Student: The target is the nucleoside diphosphate kinase regulator from Rhodospirillales: MNTTPSQGQLPAITLTDTVQERLSELAAAAGDRLPELAEFLERELDRACVVPDDALPPSTVTIGSRVTFVDCDTRQRHTVTLVWPVEEDAMRYRLSIMTPVGAALVGLHTGQSIGWKTRMGAWRRLKVESVR

The starting antibody Fv, with each chain numbered sequentially, is: VH: EVKLHQSGAELVNPGASVKISCKAPGYPPTSFLAEWVKQRPGHGLEWIGEIDVGSGKTNYNEKFKDKATFTADTSSNTAYMQLSSLTSDDSAVYYCAKTFFYYWGQGTTVTVSS VL: DIELTQSPSSMYASLGERVTITCKASQDVSNVVNWFQQKPGKSPKTLIYHAKRLMDGVPSRFSGSGSGQDYSLIISSLEFEDMGIYYCLQGKSLPLTFGGGTKLELK

Tutor: All structures and effects here are computed, not measured in experiments.

Student: What does heavy Y103W do in the first round?

Tutor: It is expected to help. Tyr103, in CDR-H3, touches target Val86 and hydrogen-bonds to its backbone. Tryptophan gives up that bond but spreads across target Pro85, Val86 and Glu88, while heavy Lys3 gains a hydrogen bond to the Glu88 backbone. The broader ring may cover this patch better. This design becomes the template, the base for further mutations.

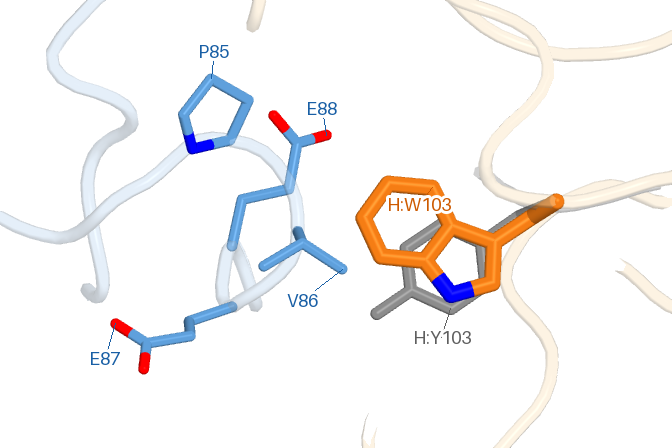
Heavy Y103W beside target Pro85 to Glu88, with the old side chain gray, the new one orange and target residues blue. Each close-up shows one of several predicted models, with close polar atoms joined by dashes; the text counts only contacts that most of the models share.

Student: And light R53Y, in CDR-L2?

Tutor: Predicted affinity is lower. Arg53 forms a salt bridge with target Glu25, though it lies close to the similarly charged target Arg22. Tyrosine still touches Arg22 and hydrogen-bonds to Glu25, but a neutral bond seems a poor substitute for the charge pair.

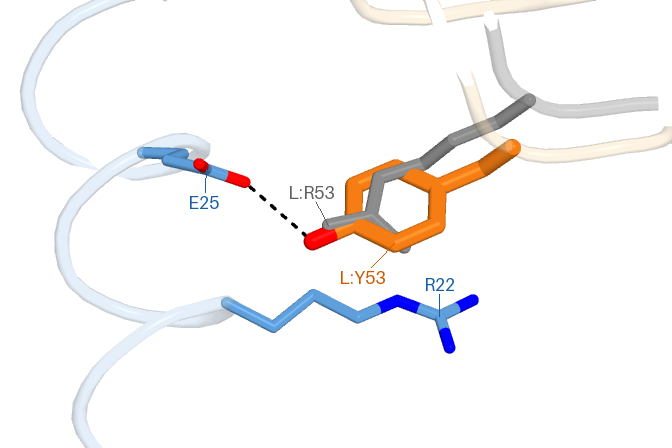
Light R53Y with target Arg22 and Glu25.

Student: What about heavy F100I?

Tutor: It scores far below the template. Phe100, in CDR-H3, nestles against target Leu26, Ala29, Ala30 and Met98. With isoleucine, the complex cannot be placed reliably, so there are no new contacts to read. A shorter, branched side chain probably cannot fill this hydrophobic site as the ring does.

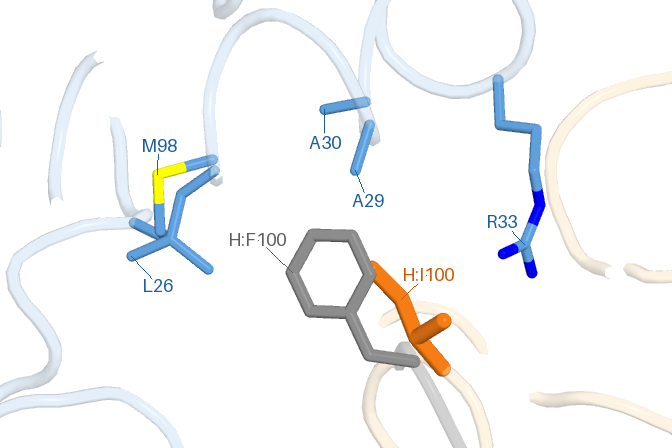
Heavy F100I with target Leu26, Ala29, Ala30, Arg33 and Met98.

Student: How does light Y49W fare?

Tutor: It comes out behind in the prediction. The framework residue Tyr49 rests against target Val86, whereas tryptophan meets target Leu26 instead. Heavy Lys3 also loses its hydrogen bond, so the bulkier ring may disturb the fit nearby.

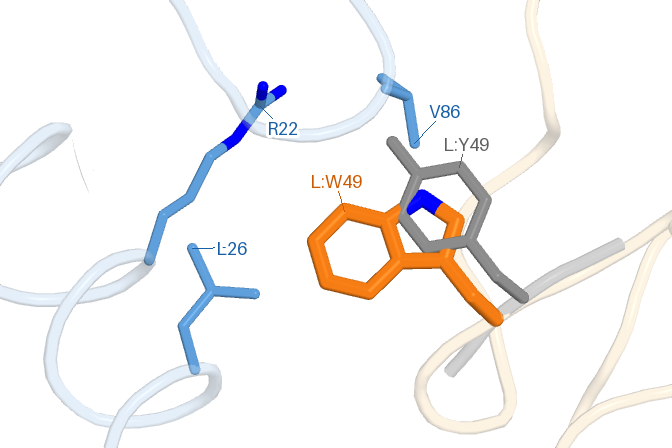
Light Y49W with target Arg22, Leu26 and Val86.

Student: And heavy Y102W, in CDR-H3?

Tutor: That is predicted to diminish binding. Tryptophan keeps the tyrosine's contacts with target Pro85 and Val86 and adds Leu26. Elsewhere, heavy Tyr27 gains a hydrogen bond to target His78, but heavy Asp52 and Lys57 lose touch with target Leu34 and Pro35. These trades don't clearly explain the drop.

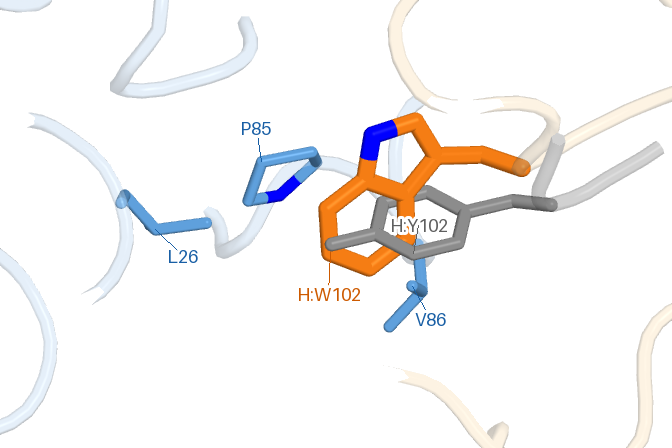
Heavy Y102W with target Leu26, Pro85 and Val86.

Student: What happens with light H50Y + L94F?

Tutor: The pair is expected to hurt. In CDR-L2, Tyr50 lies against target Glu25 as histidine did. In CDR-L3, Phe94 keeps the leucine's contact with target Arg33 and adds Asp32. Heavy Lys57 trades its contact with target Pro35 for a salt bridge to Glu36. The contacts give no clear cause, and neither mutation can be blamed alone.

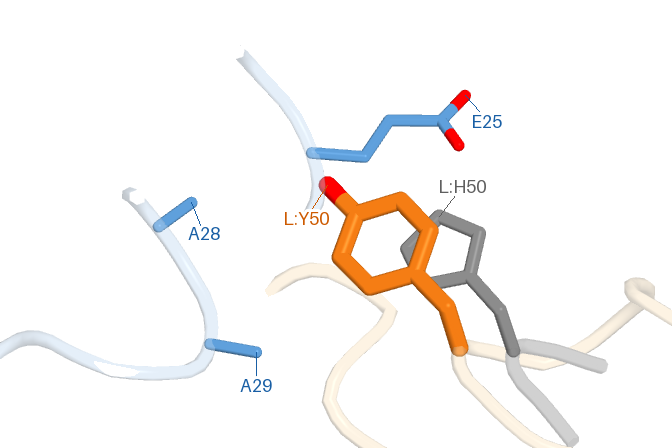
Light H50Y with target Glu25, Ala28 and Ala29.

Student: What about light R53E?

Tutor: It scores below the template. Glutamate could in principle pair with target Arg22, but it only grazes that residue, and the salt bridge to target Glu25 is gone. As with tyrosine, losing that bridge probably outweighs relieving the repulsion between the arginines.

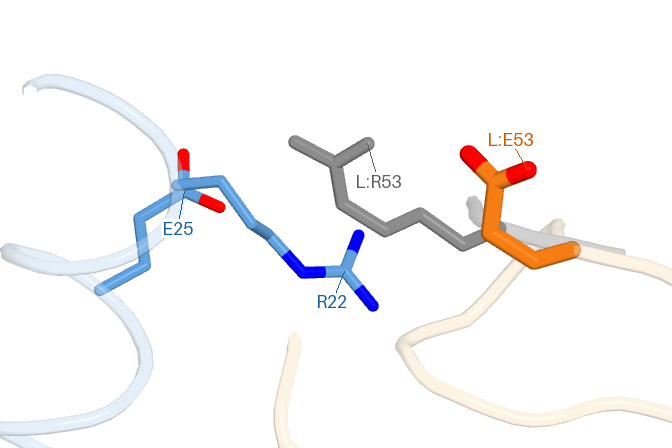
Light R53E with target Arg22 and Glu25.

Student: And heavy P29F, in CDR-H1?

Tutor: Predicted affinity is much higher. Pro29 offers only a backbone hydrogen bond to target Arg119. Phenylalanine settles among target Phe69, His78, Leu95, Val101 and Trp116, while heavy Tyr27 and Ser31 gain contacts with target Ala90 and Thr99. Burying a ring in this largely hydrophobic pocket is the likely reason. This is the new template, carrying Phe29 and Trp103.

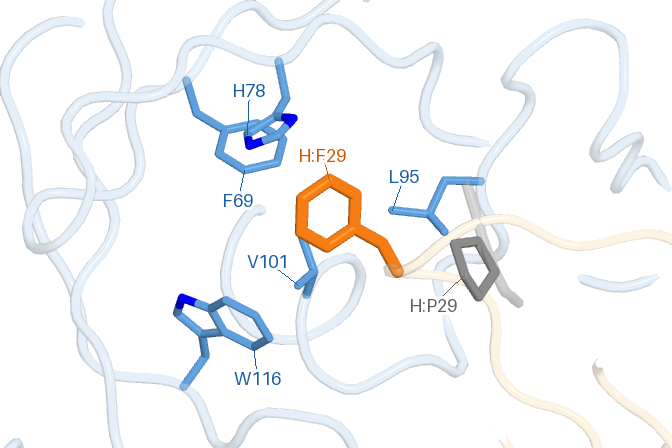
Heavy P29F, with the old binder laid onto the new pose, among target Phe69, His78, Leu95, Val101 and Trp116.

Student: What comes of heavy G54A + W103Y?

Tutor: The prediction is about level, so the template stays. In CDR-H2, alanine brushes target Arg119 as lightly as glycine did. Tyr103 exchanges the tryptophan's contacts with target Val86 and Glu88 for a hydrogen bond to the Val86 backbone. Tryptophan may matter less now, although the two mutations could offset each other.

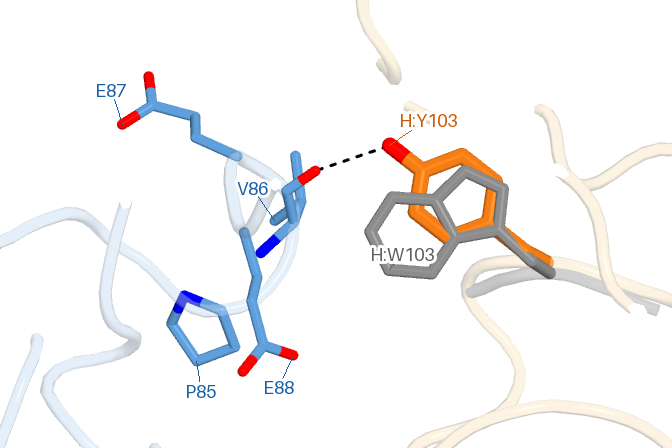
Heavy W103Y with target Pro85, Val86, Glu87 and Glu88.

Student: How does light R53Y do on this template?

Tutor: It again comes out behind in the prediction. This time tyrosine hardly reaches target Arg22 or Glu25, and heavy Phe29 loses contact with target Leu95. The common thread at this position is the missing salt bridge.

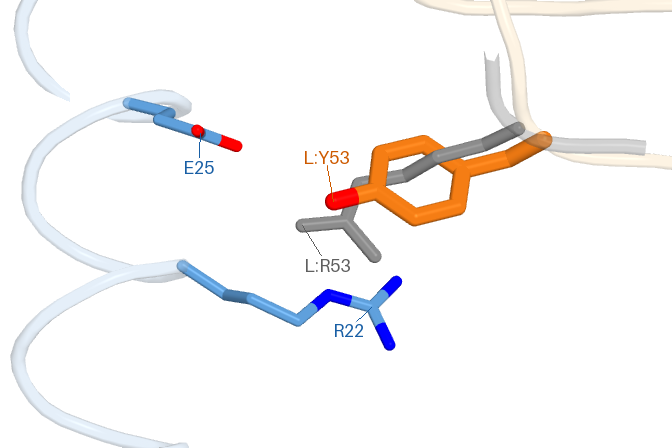
Light R53Y with target Arg22 and Glu25.

Student: What about heavy F101L, in CDR-H3?

Tutor: It is predicted to diminish binding sharply. Phe101 has no consistent contact with the target, and leucine merely skims target Arg33. Heavy Asp52 even gains a salt bridge to target Arg119, so the contacts don't explain the loss. The ring may support the loop or the pairing of the heavy and light chains.

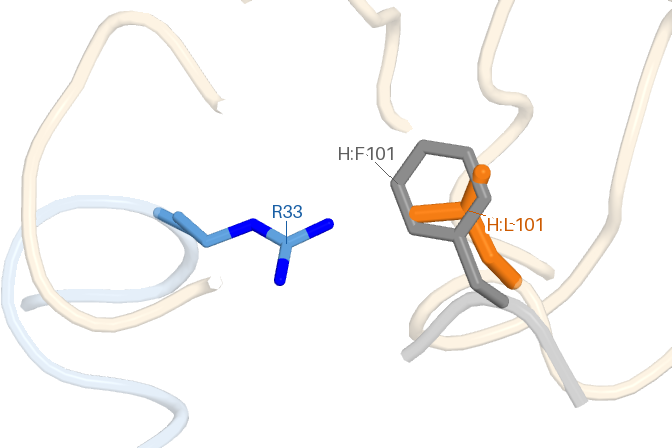
Heavy F101L with target Arg33.

Student: And light L96Y, in CDR-L3?

Tutor: It is expected to hurt badly. Leu96 sits against target Arg33, and with tyrosine no dependable arrangement of the complex emerges. That arginine is also surrounded by heavy Leu33, Glu35 and Glu50, so there may be no room for a large ring.

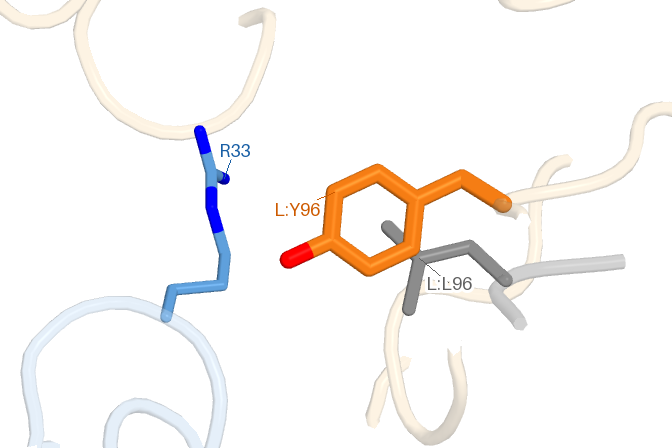
Light L96Y with target Arg33.

Student: What does heavy E50D do, in CDR-H2?

Tutor: Predicted affinity falls. Aspartate retains the glutamate's contact and salt bridge with target Arg33. A few contacts appear nearby, while heavy Phe29 loses target Leu95. The shorter side chain may shift the binder to preserve the bridge, but the contacts don't settle it.

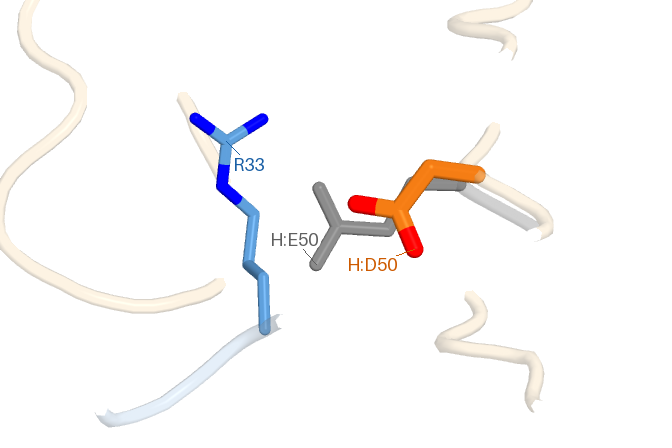
Heavy E50D with target Arg33.

Student: And heavy W103Y + light G91S?

Tutor: Together they score above the template and are kept. Tyr103 only brushes target Val86, where tryptophan lay against Val86 and Glu88. Ser91, in CDR-L3, touches target Ala29 and Arg33 as faintly as glycine did. The contacts don't account for the gain. Serine might steady its loop, but it is never tried alone, so the credit belongs to the pair.

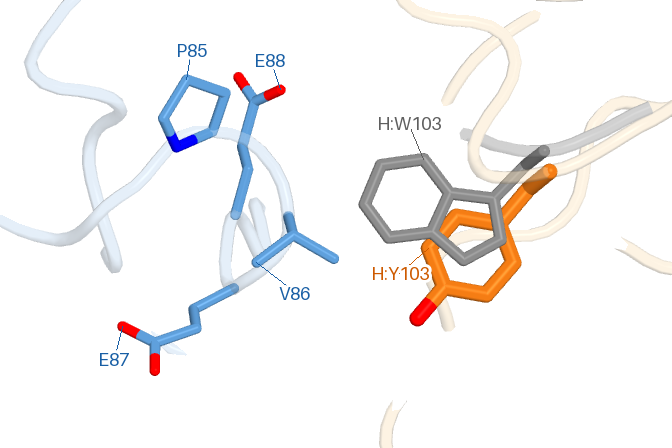
Heavy W103Y with target Pro85, Val86, Glu87 and Glu88.

Student: Which design is best overall?

Tutor: That last one, which comes out far ahead of the start in the prediction and has a confidently modelled interface. With heavy position 103 back to tyrosine, it differs only by heavy P29F and light G91S: VH: EVKLHQSGAELVNPGASVKISCKAPGYPFTSFLAEWVKQRPGHGLEWIGEIDVGSGKTNYNEKFKDKATFTADTSSNTAYMQLSSLTSDDSAVYYCAKTFFYYWGQGTTVTVSS VL: DIELTQSPSSMYASLGERVTITCKASQDVSNVVNWFQQKPGKSPKTLIYHAKRLMDGVPSRFSGSGSGQDYSLIISSLEFEDMGIYYCLQSKSLPLTFGGGTKLELK

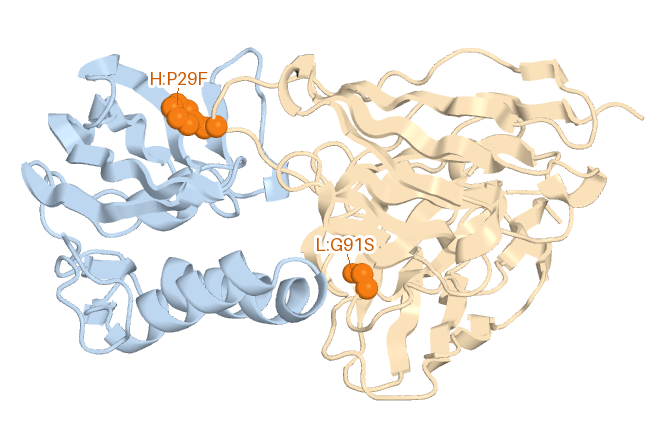
The whole final complex, with the target pale blue, the binder pale orange and side chains that differ from the start as orange spheres.

Student: So what does this target want from a binder?

Tutor: The predictions favor phenylalanine at two hydrophobic sites: heavy 29, against target Phe69, His78, Leu95 and Val101, and heavy 100, against target Leu26, Pro85 and Met98. Heavy Tyr102 and light Tyr49 cover target Val86, while heavy 103 accepts tyrosine or tryptophan depending on context.

They also favor matched charges. Heavy Glu35 and Glu50 hold target Arg33, with light Leu94 and Leu96 alongside. Light Arg53 pairs with target Glu25, and heavy Lys98 with target Glu88.

They argue against removing the positive charge at light 53, shortening heavy Glu50, or enlarging heavy Tyr102, light Tyr49 or light Leu96. Aliphatic replacements fare especially poorly at heavy Phe100 and Phe101, even though Phe101 has no steady target contact.